The target is a DUF4440 domain-containing protein from Xanthomonadales.

Target sequence: MTTRAEILELERAFWQAMVDQQPTKAAALLPEKASMVSMYGVHHFSPAEYVAMAEQGTARVTGFSFSDEEVFFPIDDVAILTYKVRQNFEVDGKPQEMICFDSTTWAKRDGKWLAAAHTETPAQQGKPA

Starting binder: RTLFEIAHERIMKLKKAGKKLSYDDMYQITKDVVEEETVEEGLSEEEIEETTEALMPLIIKGYFSLY

Predicted starting complex, target first:
Amino acid sequence: MTTRAEILELERAFWQAMVDQQPTKAAALLPEKASMVSMYGVHHFSPAEYVAMAEQGTARVTGFSFSDEEVFFPIDDVAILTYKVRQNFEVDGKPQEMICFDSTTWAKRDGKWLAAAHTETPAQQGKPA
Amino acid sequence: RTLFEIAHERIMKLKKAGKKLSYDDMYQITKDVVEEETVEEGLSEEEIEETTEALMPLIIKGYFSLY
Repeated sequence: MTTRAEILELERAFWQAMVDQQPTKAAALLPEKASMVSMYGVHHFSPAEYVAMAEQGTARVTGFSFSDEEVFFPIDDVAILTYKVRQNFEVDGKPQEMICFDSTTWAKRDGKWLAAAHTETPAQQGKPA
Repeated sequence: RTLFEIAHERIMKLKKAGKKLSYDDMYQITKDVVEEETVEEGLSEEEIEETTEALMPLIIKGYFSLY
């Protein structure tokens, strides 16, 4: 039986792999076709395509913190996780921070949970009030 | 079009043309967009810089395709 905590642990493992600059480790949590939907567009990719995209970048994710996490199981083999994330990254030694609303749909296949779909929306665009 | 959309478009055109942009390059392009598009608002230099800085995480994330 898979719990809320186990789904959150998987999500953290994906983010931690980004922080650790280990895109192959993150890609191991992806099915053959995964999606990302954000303000930058709609993207579909395989694990190999994910690794290729990740290896092209020169910026790095340096930290993350989840809040407002919710997990529900619409059916036994599907978990939907929604959360708020404060993410940190840097380029040229310049730290950046973004707060986003994210979701991940985890699907179990052959006893293994895989991150099938991810959405991300900035919590606020531009200058804070 | 938003300030983000204008700045993002300019930056991505340069990337597609083969330019490698530093943080400072992207900052200046974004600041130029803010200045150009907010002339009627009469923003102070501090307000322009604050607006530019608020956009930078979005600009950077789009340029590097961080996921």

All structures and binding outcomes here were computed, and none was tested by experiment.

Trial 1 introduced P57->E + L58->K into the starting binder, and the predicted effect was strongly negative. Both positions lie in binder helix 3, where P57 had touched target M98 and L58 had rested against target M39, M98, P122 and Q125. The variant had no reliable pose, plausibly because charged side chains suit this largely nonpolar patch poorly.

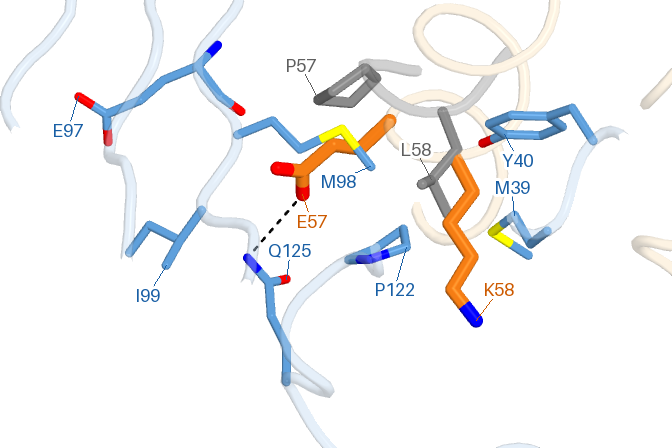
L58->K + P57->E near target M39, Y40, M98 and P122, with old side chains gray, new ones orange and target residues blue. Each close-up shows one of several predicted models, with close polar atoms joined by dashes; only those that persist from model to model count as bonds in the text.

Trial 2, Y23->F + I60->P, gave a much poorer predicted binder than the start. Y23, in helix 2, had lain against target V91, D92 and K94, and I60, in helix 3, against target F89, V91 and Q96. No convincing complex formed. Y23 hydrogen-bonded to target D92 through backbone, so a proline disrupting helix 3 seems a likelier cause than the missing hydroxyl.

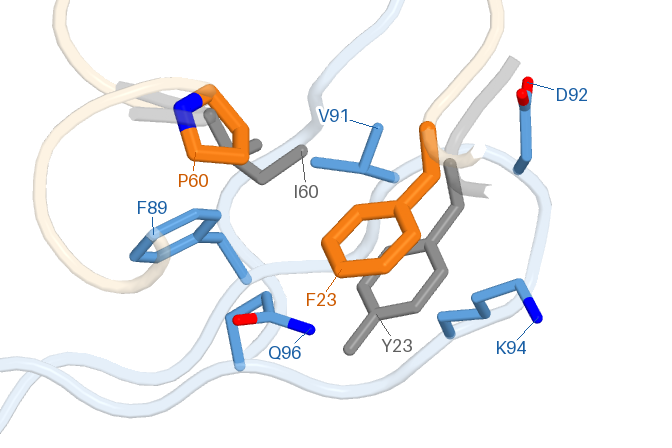
Y23->F + I60->P beside target F89, V91, D92, K94 and Q96.

In trial 3, P57->Q + K61->L + G62->I underperformed badly in silico. Binder K61 had packed against target Y40 and M98, hydrogen-bonded to Q87 and formed a salt bridge with E120. Leucine can make neither polar interaction, and isoleucine at 62 added bulk close to target Y40. Either could explain why the binder could no longer be placed with confidence.

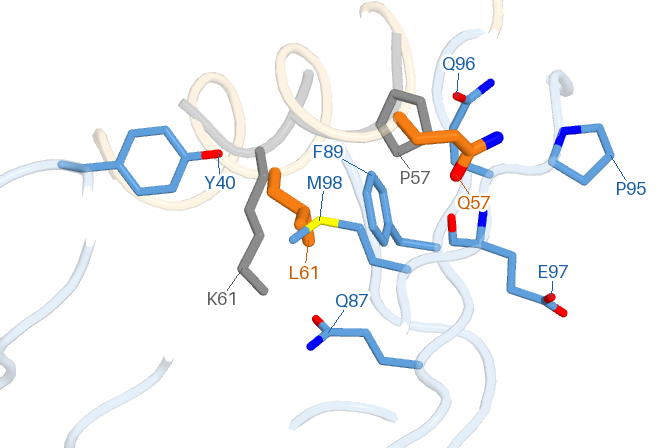
K61->L + P57->Q laid onto the earlier pose, with target Y40, Q87, F89 and M98.

With D24->Y + L58->F + Y67->T, trial 4 was predicted to bind more tightly than the start. Y24 packed against target K94, which the aspartate had only grazed. F58 kept the leucine's contacts with target M39, M98 and P122 and its backbone hydrogen bond to Y40, and exchanged Q125 for G126, K127 and P128. T67 gave up the tyrosine's contacts with target M36 and Y50.

Elsewhere, binder F4 gained target P128, K61 gained target F89, and L66 gained target H43. A broader nonpolar surface at 58 may have helped, though the mutations were not separated. All three were carried forward as the current lead.

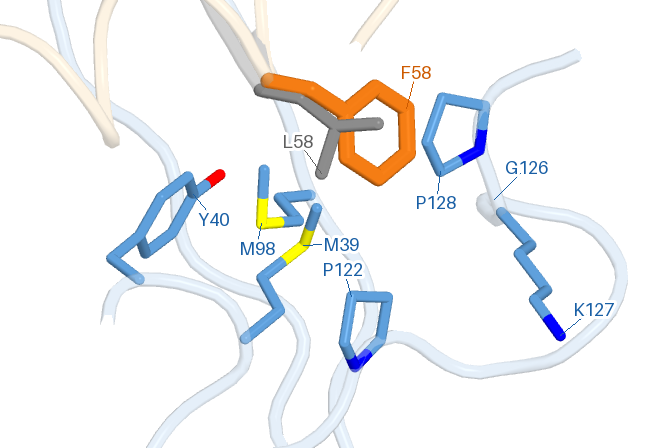
L58->F among target M39, Y40, M98, P122 and G126 to P128.

Trial 5 applied G62->A + S65->Q + T67->Y to the current lead, with a negative predicted effect. A62 touched target Y40 and Y67 regained target Y50, but Q65, in the binder's terminal loop, lost the serine's packing on target Y40. Binder F58 also lost target K127 and P128, and L66 lost target H43. The new contacts apparently did not repay these losses.

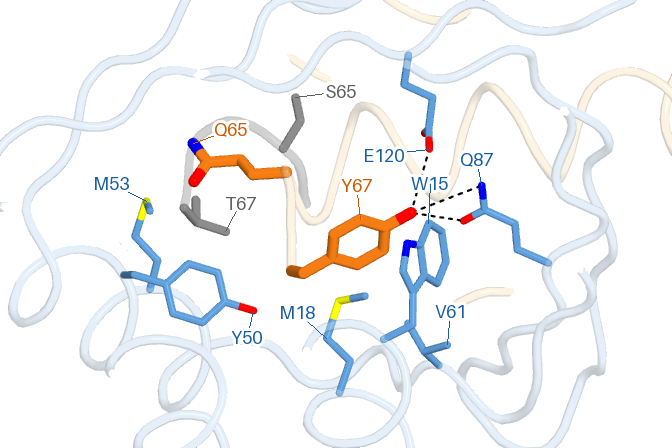
T67->Y + S65->Q with the old binder laid onto the new pose, near target Y50 and M53.

Y24->Q + G62->F, in trial 6, was predicted to bind far more weakly and had no dependable pose. Glutamine removed the ring that lay against target K94, while phenylalanine may have crowded target Y40, which the glycine had just brushed.

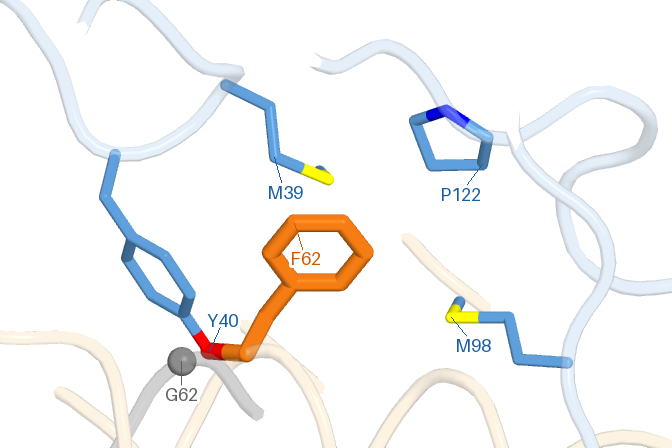
G62->F beside target M39, Y40, M98 and P122.

Trial 7 paired L3->Y + L66->R and fell far below the current lead in silico. L3, in helix 1, had only skimmed target A129, whereas L66 had packed against target H43. The binder's placement became uncertain, perhaps because a long, charged arginine fitted the leucine's site poorly.

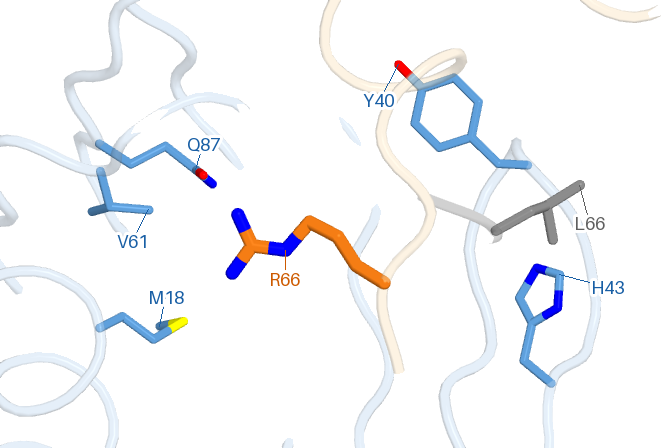
L66->R laid onto the earlier pose, near target Y40, H43 and Q87.

For trial 8, I60->W + K61->W, the predicted effect was sharply negative, and no credible complex emerged. The two residues had flanked target F89, where tryptophans may have been too large. The lysine's polar bonds to target Q87 and E120 were also given up.

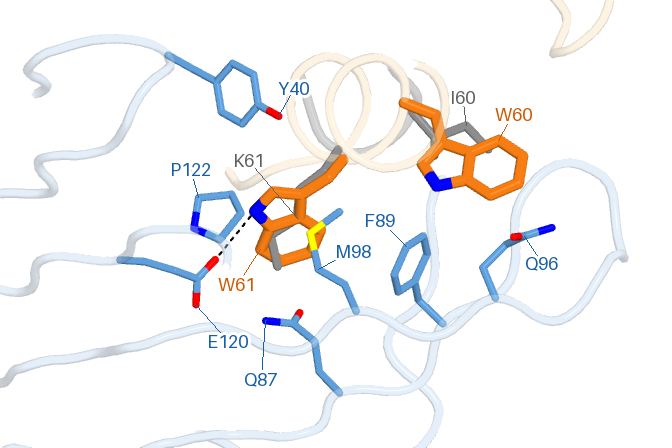
K61->W + I60->W among target Y40, Q87, F89, M98 and E120.

Trial 9, S22->N + A54->D, outperformed the current lead in silico. N22, in the loop before helix 2, grazed target D92 just as serine had. D54, in helix 3, came marginally into reach of target G126, where alanine had made no stable contact. These faint contacts do not explain the gain. Both mutations joined the current lead.

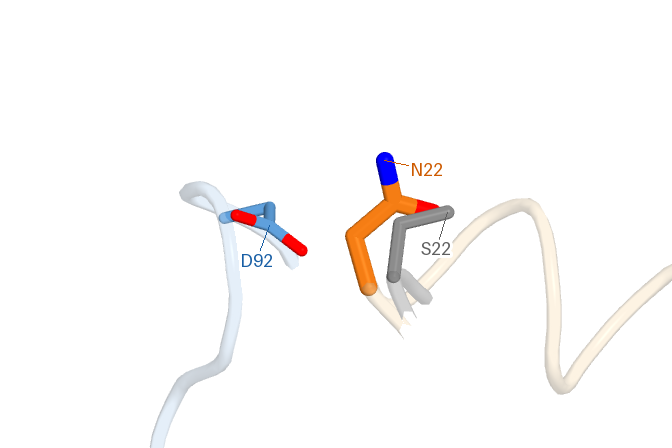
S22->N next to target D92.

In trial 10, T52->V + L66->M produced a better predicted binder, and both were kept. Neither threonine nor valine at 52, in helix 3, touched the target consistently. L66 had by now been packing against target H43, F45 and M53, and M66 did the same, without the earlier backbone hydrogen bond to H43. Flexible methionine may fit this surface more closely, but the contacts leave the cause open.

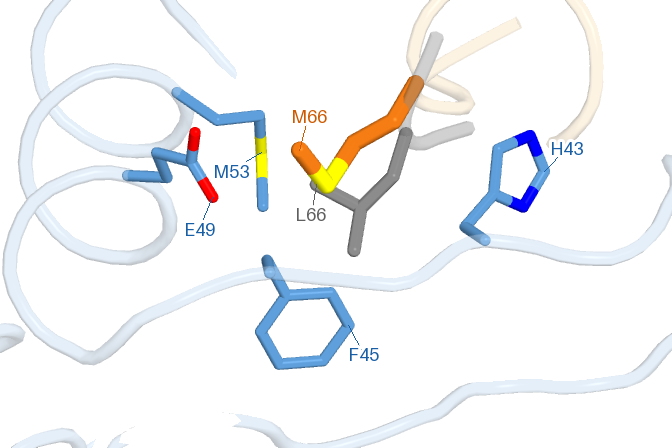
L66->M against target H43, F45 and M53.

Trial 11 tested F58->I + G62->S, which was predicted to bind much more weakly. I58 touched only target Y40, losing the phenylalanine's whole patch from M39 and M98 to P128. S62 packed against target Y40, and binder M66 lost target H43. The shorter, beta-branched isoleucine probably could not span the site at 58.

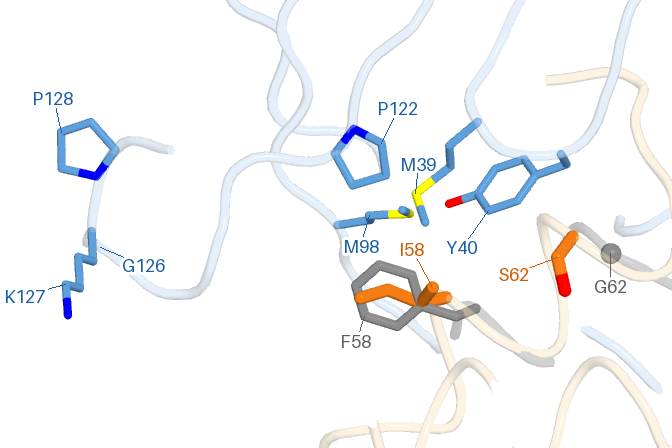
F58->I + G62->S with target M39, Y40, M98, P122 and G126 to P128.

M66->L + T67->Y made trial 12 a far poorer predicted binder. L66 held none of the methionine's contacts with target H43, F45 and M53, binder S65 left target Y40, and Y67 lay against target M36. Leucine had occupied the H43 site alongside T67, so the terminal tyrosine may have drawn the loop away.

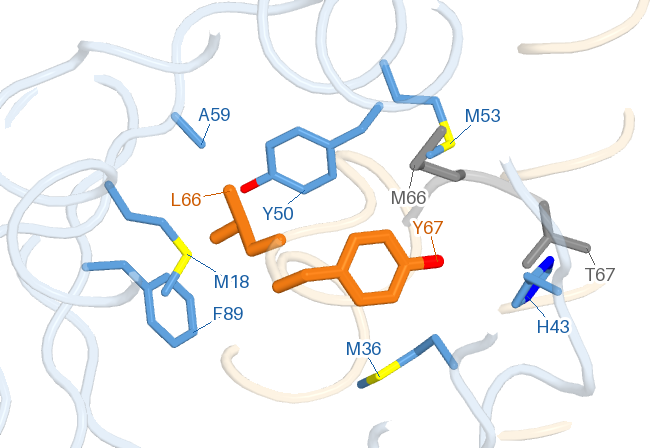
M66->L + T67->Y with the old binder laid onto the new pose, near target M36, H43 and M53.

Trial 13 combined L3->P + F64->L + M66->E, with a large negative predicted effect and no trustworthy pose. Binder F64, at the end of helix 3, had covered target G57, T58, A59 and V91. Shrinking it, placing a charge beside target F45 and M53, and putting proline in helix 1 could each have contributed.

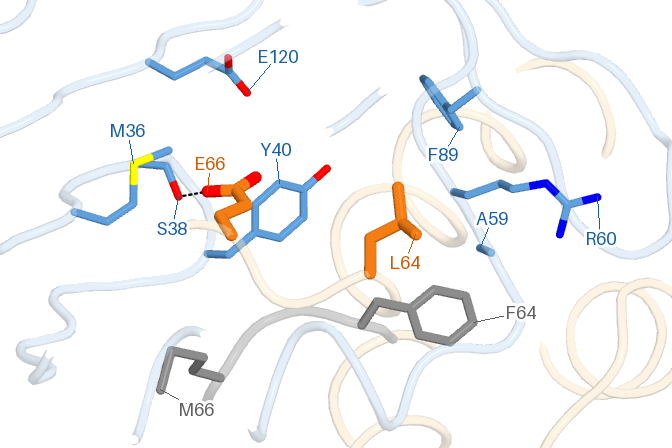
F64->L + M66->E near target M36, Y40, A59 and F89.

In trial 14, Y24->F + I60->V + K61->E underperformed by a wide margin in silico, and the pose was unresolved. The first two mutations were conservative, at sites touching target K94 and F89 respectively. Charge reversal at 61 is the likeliest cause, since it would turn the salt bridge with target E120 into repulsion.

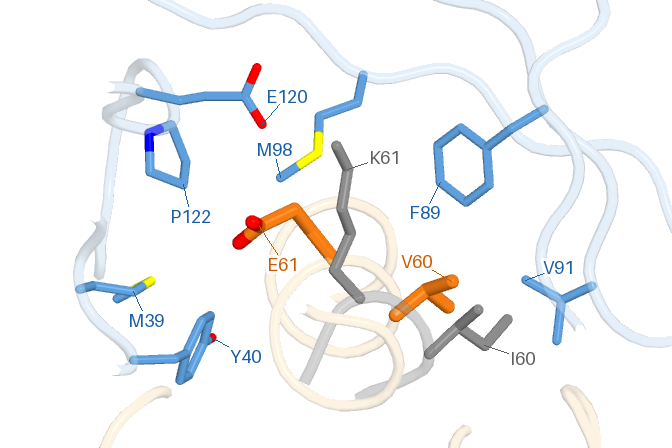
K61->E + I60->V with target Y40, F89, V91, M98 and E120.

Trial 15, F58->L + T67->Y, was a poorer predicted binder than the current lead. L58 retained target M39, M98 and P122 but touched Q125 instead of G126 to P128. Y67 packed against target M36, Y40 and H43 and hydrogen-bonded to H43. Meanwhile binder M66 moved from target H43 and F45 to A59 and F89, S65 lost target Y40, and P57 gained target M98. The tyrosine again seemed to gain contacts at its neighbours' expense.

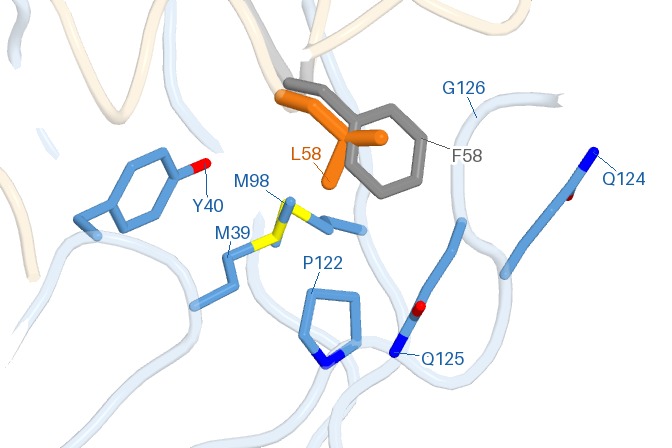
F58->L beside target M39, M98, P122 and Q125.

The predicted effect of F58->K + F64->M in trial 16 was heavily negative. Both aromatic rings of the contact face on helix 3 were removed, and no reliable complex remained. As in trial 1, lysine probably suited the surface of target M39, M98 and P122 poorly.

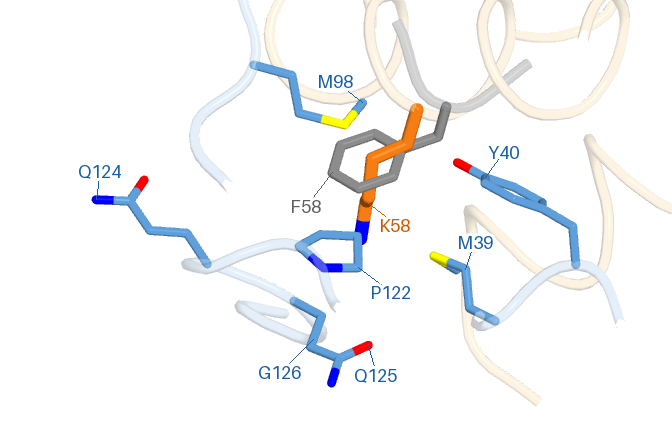
F58->K near target M39, Y40, M98 and P122.

Trial 17 made L3->D + F64->M + M66->K and was predicted to bind far more weakly. D3 only brushed target A129, where leucine had packed. M64 kept target A59 but traded G57, T58 and V91 for R60 and F89. K66 kept target M53 and made a backbone hydrogen bond to H43, but lost the packing on H43 and F45. Binder M26 gained target V91 while Y24 lost target K94, suggesting a shifted, less complementary fit.

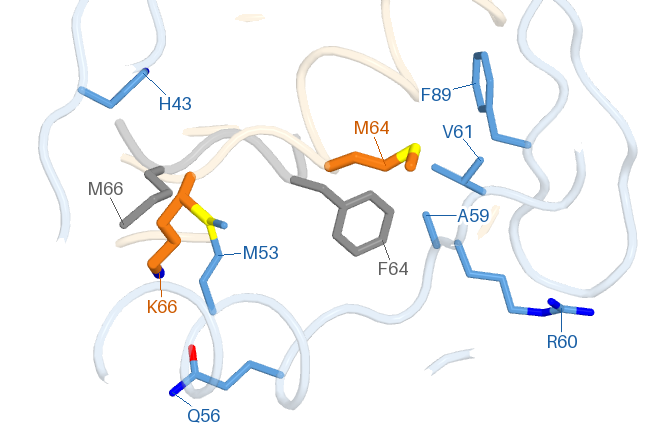
F64->M + M66->K with target H43, M53, A59, R60 and F89.

F4->Y + I60->M, in trial 18, strongly underperformed in silico, with no confidently placed binder. F4, in helix 1, had nestled against target M39, Y40 and P128, where an added hydroxyl may be hard to accommodate. Methionine may instead have failed to match isoleucine's shape against target F89 and V91.

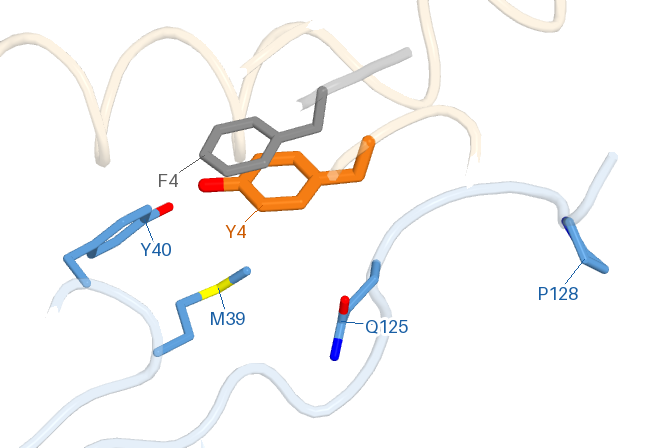
F4->Y beside target M39, Y40 and P128.

Trial 19 tried F58->L + S65->F, giving a much poorer predicted binder. L58 kept target M98, P122 and the backbone bond to Y40, but lost M39 and G126 to P128. F65 moved from target Y40 to A59, V61 and F89. Binder M66 left target H43 and F45 for Y40, and F64 lost target G57. The bulky ring at 65 probably rearranged the terminal loop.

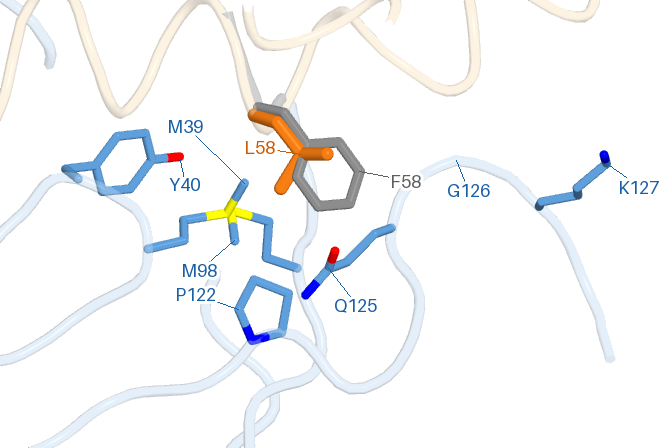
F58->L with target M39, Y40, M98, P122 and G126.

The best design was that of trial 10, carrying S22->N + D24->Y + T52->V + A54->D + L58->F + L66->M + Y67->T. It had a confidently modelled interface and was predicted to bind much more tightly than the start.

Final binder: RTLFEIAHERIMKLKKAGKKLNYYDMYQITKDVVEEETVEEGLSEEEIEETVEDLMPFIIKGYFSMT

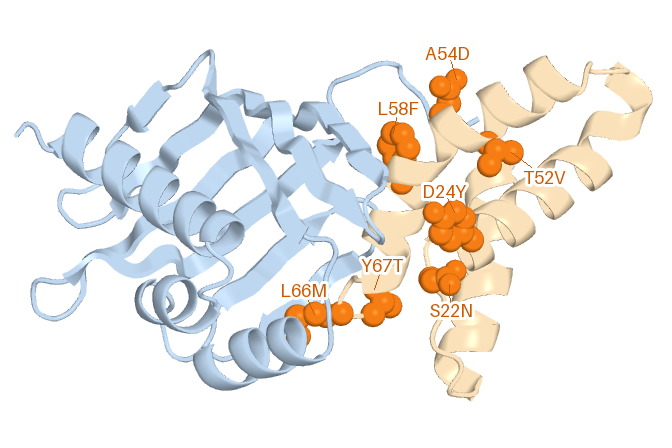
The whole final complex, with the target pale blue, the binder pale orange and side chains that differ from the start as orange spheres.

The predictions favor a binder whose helix 3 carries the interface, although every trial changed several residues and single-position preferences remain inferences. They favor phenylalanine at 58 across target M39, M98, P122 and G126 to P128, isoleucine at 60 against target F89 and V91, lysine at 61 reaching target Q87 and E120, and phenylalanine at 64 over target G57 to A59. Around this core, they favor binder F4 on target M39, Y40 and P128, tyrosines at 23 and 24 by target K94, and methionine at 66 on target H43, F45 and M53.

Small residues appear preferable at binder positions 62, 65 and 67, namely glycine, serine and threonine. The predictions argue against charges at 58 or 66, losing the positive charge at 61, new prolines within the helices, and bulky terminal-loop residues that make contacts of their own while displacing their neighbours.